# Interface variants of a minibinder against an HTH cro/C1-type domain-containing protein

The target is a bacterial HTH cro/C1-type domain-containing protein, or possibly one domain of it.

Target sequence: MEQQENMVRKWRRWLELSQAELAERVGVSRQTIANIEKGNYSPSVHLALAICHELGKTVEEVFGKEQEQ

Starting binder sequence: SKAYQAAVDEITKKAGEEARRRKLGGKLTIEELVEKMSEVSKIAQKWIDEKVKETGLDKQELEAIVTDKMDELFREIKKAVLAAN

Predicted structure:
């Protein structure tokens, strides 16, 4: 059922940022953020780092949970 | 459109009911709140998929609107949890 889970939606919601606001801050479309949150799109390293920077979290905190086996 | 609003209202109402059933907004740790809200969001995605099949509404548009409403629900629940702690 689950694709590749990550914690982008969790931390974005915790900071009360909309998908559109996060997208604007990292320079992508809102749909790109939506796809990342659903696990349907693996961001580039540069995009992942930009997202983590805006969320104030490490890559491990956002993308490093339960790796797919 | 009115069809989108009706679908969003239905899904949002059901998500709020599910959150109340799971006692979101009571005495929870922040970690518990986030985990349980993720579960409600997954259920809401199933309702979106069903509504798209029923109505032919655009999936991405419905997902975007429902996500905004779920973000609003989360903000309300977070406020309640912080007040309870």
């Amino acid at each position: 059922m689950e694709q590749q889970e990550n914690m982008v939606r969790k931390w974005r919601r915790w900071l009360e940022l909309s998908q559109a606001e996060l997208a604007e801050r990292v320079g992508v479309s809102r749909q790109t953020i939506a796809n990342i949150e659903k696990g349907n799109y693996s961001p580039s390293v540069h995009l992942a780092l930009a997202i983590c920077h805006e969320l104030g979290k490490t890559v491990e905190e956002v993308f490093g949970k339960e790796q797919e086996q | 459109s009115k069809a989108y609003q009706a679908a969003v209202d239905e899904i949002t109402k059901k998500a709020g009911e599910e959150a109340r059933r799971r006692k979101l907004g009571g005495k929870l740790t922040i970690e518990e709140l986030v985990e349980k809200m993720s579960e409600v969001s997954k259920i809401a995605q199933k309702w979106i998929d069903e509504k798209v099949k029923e109505t032919g509404l655009d999936k991405q548009e419905l997902e975007a609107i429902v996500t905004d409403k779920m973000d609003e629900l989360f903000r309300e629940i977070k406020k309640a949890v912080l007040a309870a702690n």

All structures and binding outcomes here are computed rather than measured, and may be mistaken.

## Trial 1: asparagine in place of Phe74, alanine in place of Lys78

The binder receives asparagine in place of Phe74 and alanine in place of Lys78, and the predicted outcome is a large decline in binding. In the starting design, both helix 3 residues lie against target Trp14. Phe74 also meets target Arg13, while Lys78 hydrogen-bonds to the Trp14 backbone and forms a salt bridge with target Glu16. The variant cannot be placed reliably on the target, and neither edit can be blamed alone.

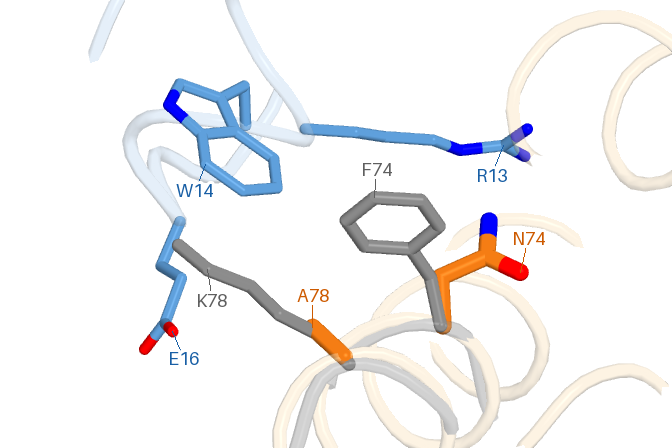
Asparagine in place of Phe74 and alanine in place of Lys78 are overlaid on the earlier pose, with old side chains gray, new ones orange, and target Arg13, Trp14 and Glu16 blue. The close-ups each come from a single predicted structure, whose polar contacts are dashed; a bond that most other predictions lack is treated as absent in the text.

## Trial 2: threonine in place of Asp71

Threonine in place of Asp71 is expected to weaken the complex severely. From helix 3, the aspartate forms salt bridges with target Arg12 and Arg13. Neutral threonine cannot balance those charges, which may explain why no dependable binding arrangement emerges.

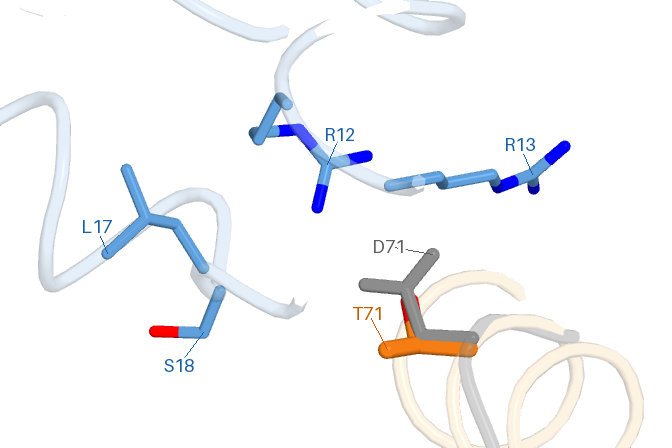
Threonine in place of Asp71 is superimposed on the earlier pose beside target Arg12, Arg13, Leu17 and Ser18.

## Trial 3: asparagine in place of Arg75

Asparagine in place of Arg75 is likely a major setback. The arginine, on helix 3, rests against target Glu16, and the variant's position on the target is uncertain. Losing a positive charge near a glutamate could matter in this design, but the modest contact does not explain so large an effect.

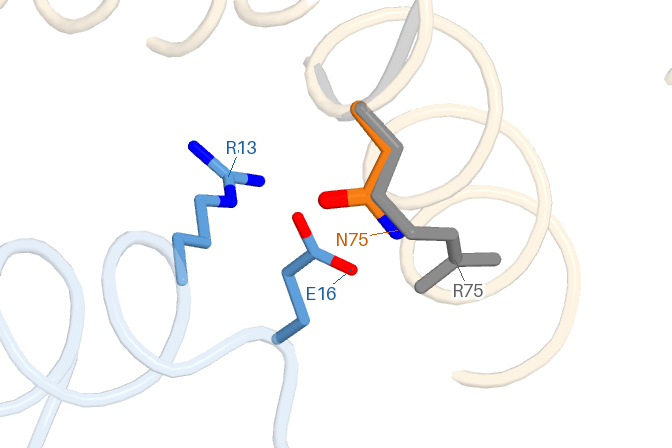
Asparagine in place of Arg75 is laid onto the earlier pose with target Arg13 and Glu16.

## Trial 4: glutamine in place of Thr67

With glutamine in place of Thr67, the binder's predicted hold on the target loosens sharply. The compact threonine on helix 3 fits against target Gln19. A longer side chain may be hard to accommodate there, although the variant's modelled complex is too uncertain to confirm this.

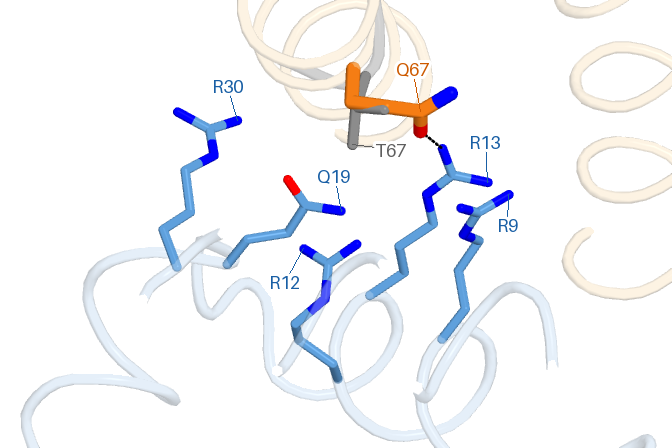
Glutamine in place of Thr67 appears with target Arg9, Arg12, Arg13, Gln19 and Arg30.

## Trial 5: aspartate in place of Ile30

The binder takes aspartate in place of Ile30, and the computed outcome is essentially no change. Either side chain touches target Trp14 from helix 2, and in the variant binder Val34 also reaches that ring. Tolerance of a charge suggests that position 30 depends little on hydrophobic burial. The edit is not kept.

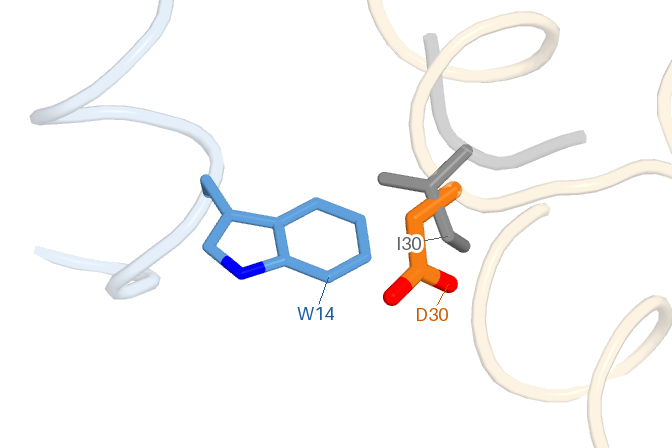
Aspartate in place of Ile30 is shown beside target Trp14.

## Trial 6: tryptophan in place of Met70

Tryptophan in place of Met70 is expected to destabilize the complex greatly. The methionine, on helix 3, only grazes target Arg13, and the variant finds no reliable placement. So faint a contact does not explain the loss, though a rigid ring may fit less readily than a flexible chain.

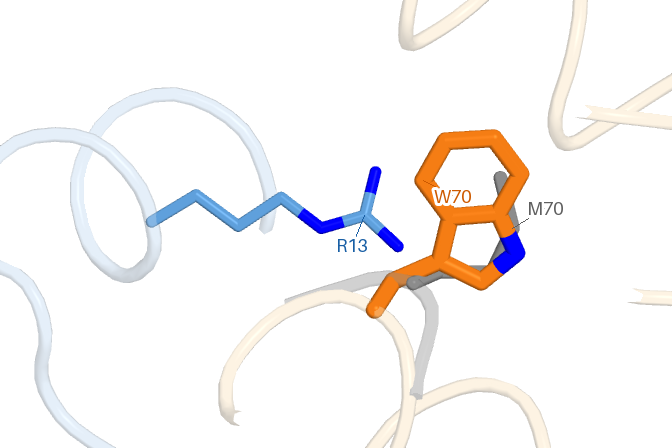
Tryptophan in place of Met70 is overlaid on the earlier pose near target Arg13.

## Trial 7: lysine in place of Gln60

Lysine in place of Gln60 is likely a severe setback. The helix 3 glutamine lies against target Gln31, whereas the variant has no well-defined binding geometry. One plausible cause is repulsion between the added positive charge and a target surface rich in arginine and lysine.

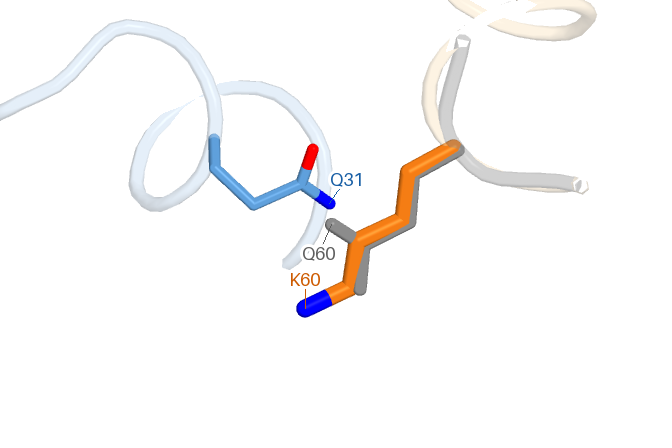
Lysine in place of Gln60 is superimposed on the earlier pose next to target Gln31.

## Trial 8: tryptophan in place of Val34, tyrosine in place of Met70

With tryptophan in place of Val34 and tyrosine in place of Met70, the modelled hold loosens. On helix 2, the tryptophan keeps valine's contact with target Lys10 and adds target Trp14. The tyrosine, like methionine, scarcely reaches target Arg13, and binder Arg75 gains a salt bridge to target Glu16. These gains leave the decline unexplained, and either edit could be responsible.

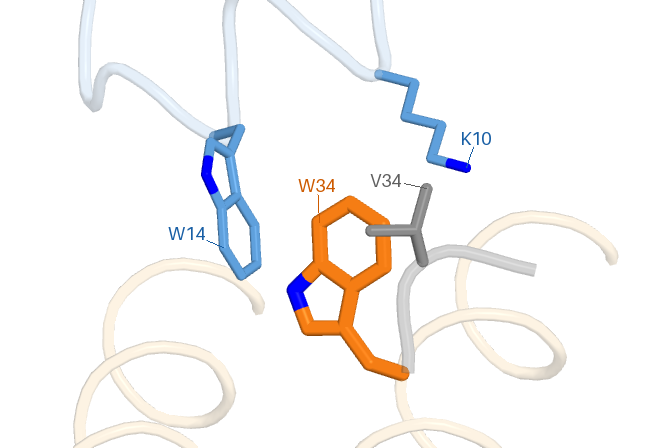
Tryptophan in place of Val34 is drawn with target Lys10 and Trp14.

## Trial 9: glutamate in place of Asp68, leucine in place of Phe74

Helix 3 receives glutamate in place of Asp68 and leucine in place of Phe74, and predicted binding declines steeply. Originally, Asp68 forms a salt bridge with target Arg30 and Phe74 lies across target Arg13 and Trp14; the variant's contacts cannot be assigned with confidence. The longer acid may misalign the bridge, or leucine may poorly replace the flat ring. The starting design remains the running best.

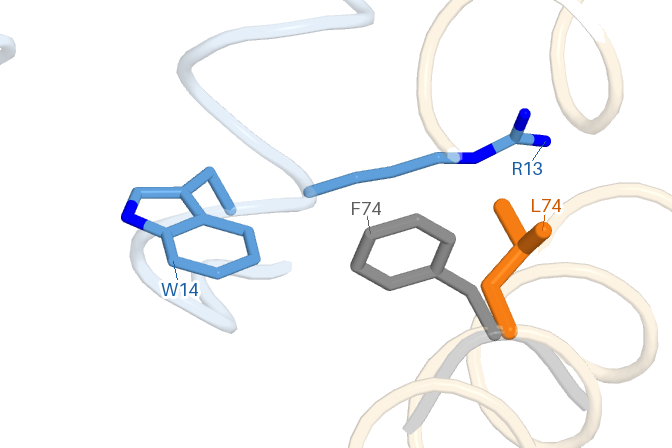
Leucine in place of Phe74 is laid onto the earlier pose beside target Arg13 and Trp14.

## Trial 10: aspartate in place of Ser41

Aspartate in place of Ser41 is expected to strengthen the complex. At this helix 2 position, a hydrogen bond to target Arg13 becomes a salt bridge. A carboxylate can accept hydrogen bonds while also offsetting arginine's charge, which probably accounts for the gain. This variant becomes the running best.

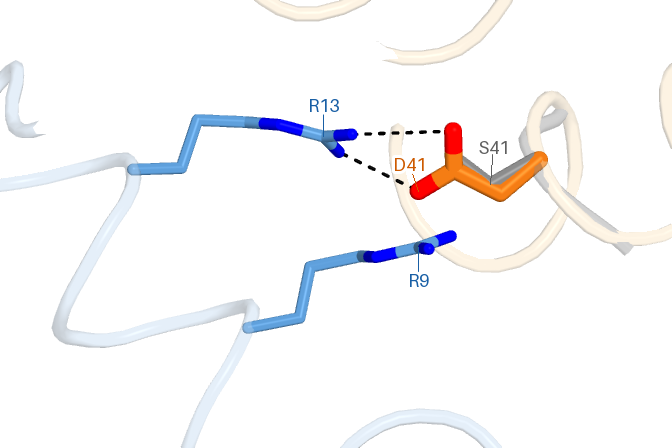
Aspartate in place of Ser41 appears with target Arg9 and Arg13.

## Trial 11: valine in place of Phe74

Valine in place of Phe74 is likely a setback. The smaller side chain still meets target Arg13 but no longer reaches target Trp14, and binder Lys78 also loses its packing against that ring. Binder Asp41 gains a salt bridge to target Arg9, apparently too little to compensate. Phe74 is retained.

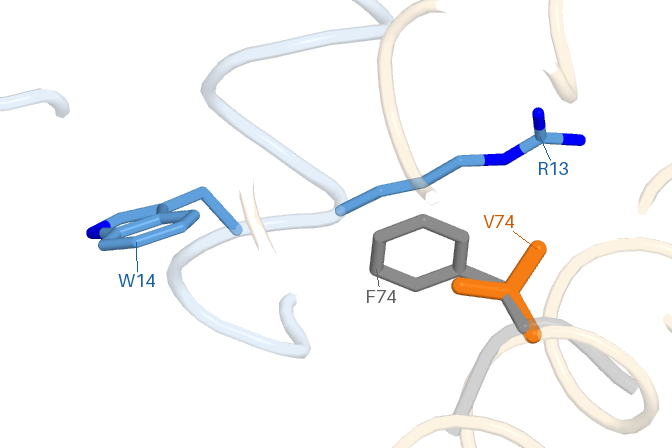
Valine in place of Phe74 is shown with target Arg13 and Trp14.

## Trial 12: alanine in place of Val8, phenylalanine in place of Val34

With alanine in place of Val8 and phenylalanine in place of Val34, the predicted hold tightens. Position 8, on helix 1, has no persistent target contact in either form. Where Val34 meets only target Lys10, phenylalanine also lies against target Met7, Trp11 and Trp14, although binder Glu35 loses a salt bridge to that lysine. Broader nonpolar packing is a plausible explanation, but neither edit is tested alone. Both pass into the running best.

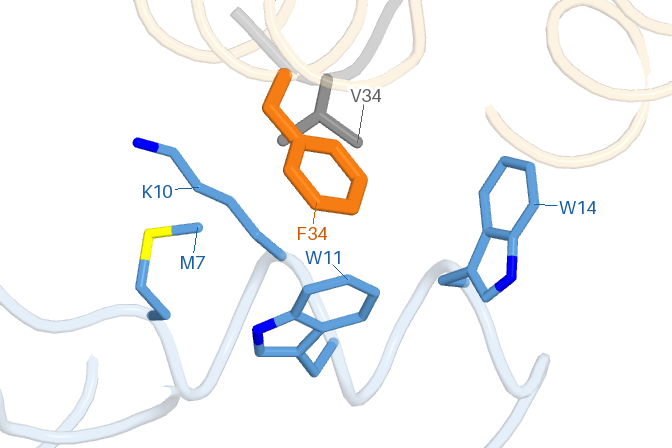
Phenylalanine in place of Val34 is drawn among target Met7, Lys10, Trp11 and Trp14.

## Trial 13: valine in place of Thr67, isoleucine in place of Lys78

The binder takes valine in place of Thr67 and isoleucine in place of Lys78, and computed binding declines. Valine preserves the contact with target Gln19. Isoleucine touches target Arg13 and Trp14 but lacks lysine's hydrogen bond to the Trp14 backbone and its salt bridge to target Glu16. Binder Met37 gains contact with target Lys10, and binder Leu82 with Trp14, while binder Phe74 loses that ring. The missing polar bonds may outweigh the new packing, though the edits cannot be separated. Neither is kept.

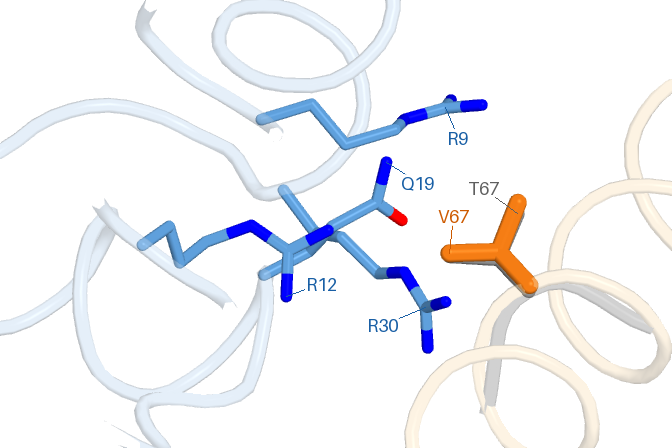
Valine in place of Thr67 appears with target Arg9, Arg12, Gln19 and Arg30.

## Trial 14: glutamate in place of Ala64

Glutamate in place of Ala64 is expected to leave the complex about as stable as before. The backbone hydrogen bond from this helix 3 position to target Arg30 persists. Glutamate also leans against that arginine but forms no salt bridge, perhaps explaining why the charge adds little. Alanine stays.

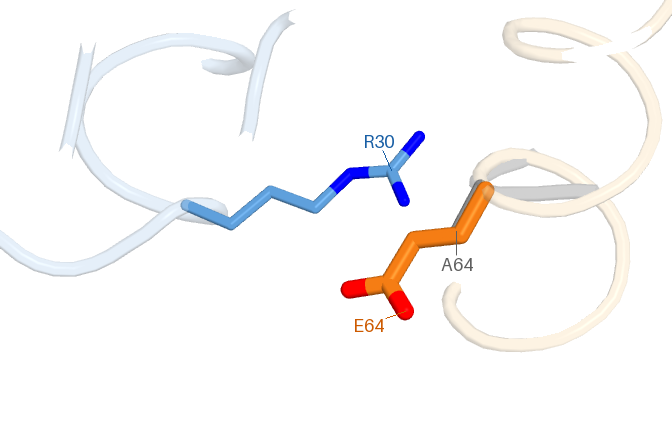
Glutamate in place of Ala64 is shown beside target Arg30.

## Trial 15: asparagine in place of Arg75

Asparagine in place of Arg75, now applied to the current running best, is likely neutral. Both side chains contact target Glu16, and the edit is not kept. The contrast with trial 3 suggests that the intervening edits make the interface less dependent on this arginine.

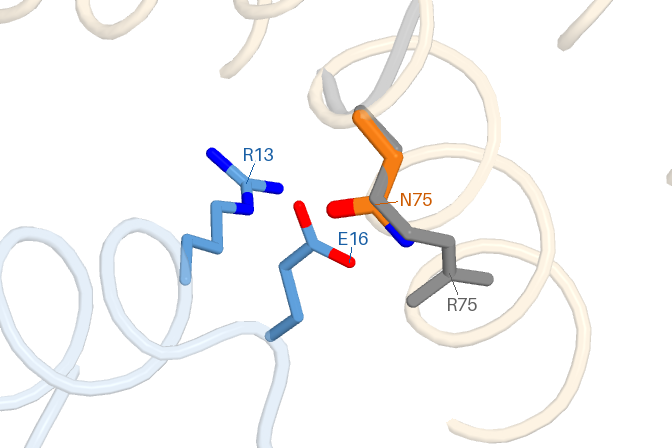
Asparagine in place of Arg75 is drawn with target Arg13 and Glu16.

## Trial 16: tryptophan in place of Met70, glutamate in place of Asp71

With tryptophan in place of Met70 and glutamate in place of Asp71, the modelled hold loosens. Position 70 still only brushes target Arg13. Glutamate keeps the salt bridge to target Arg12 but merely rests against Arg13, which aspartate also bridges. Binder Leu33 and Leu82 gain contact with target Trp14, and binder Arg75 forms a salt bridge with target Glu16. The longer acid may suit the arginine pair less well, or the tryptophan may carry the cost. Neither edit is retained.

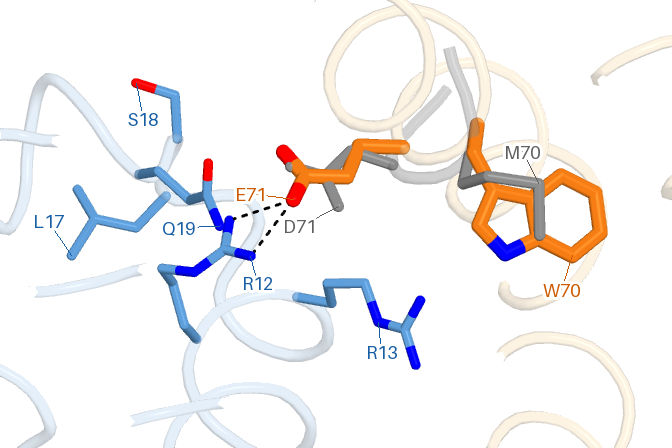
Tryptophan in place of Met70 and glutamate in place of Asp71 appear with target Arg12, Arg13, Leu17, Ser18 and Gln19.

## The final design and what the predictions favor

The best design overall carries alanine in place of Val8, phenylalanine in place of Val34 and aspartate in place of Ser41. It is predicted to bind far better than the starting design, through a confidently modelled interface.

Final binder sequence: SKAYQAAADEITKKAGEEARRRKLGGKLTIEELFEKMSEVDKIAQKWIDEKVKETGLDKQELEAIVTDKMDELFREIKKAVLAAN

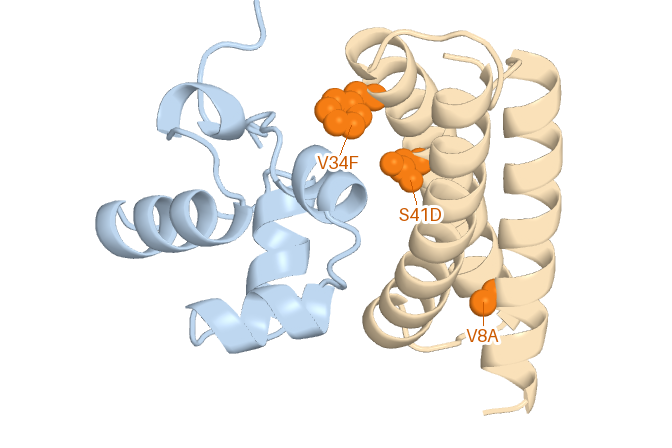
The final complex shows the target in pale blue and the binder in pale orange, with side chains that differ from the start as orange spheres.

The predictions favor acidic side chains facing the target's basic residues: binder Asp41 at Arg13, Asp71 at Arg12 and Arg13, Asp68 at Arg30, and Glu63 at Lys38. They also favor designs that surround target Trp14 with phenylalanines at binder positions 34 and 74 and a lysine at 78, which combines packing with polar bonds. Compact Thr67 and neutral Gln60 on the binder appear to suit target Gln19 and Gln31, respectively.

Binder positions 30 and 64 tolerate the acids tried, while position 75 accepts asparagine only in the improved design. The predictions argue against removing the charge at 71, shrinking 74, lengthening 67 or placing lysine at 60. Every variant with an aromatic residue at 70, or with glutamate replacing an interface aspartate, also fares worse, although most of these carry a second edit.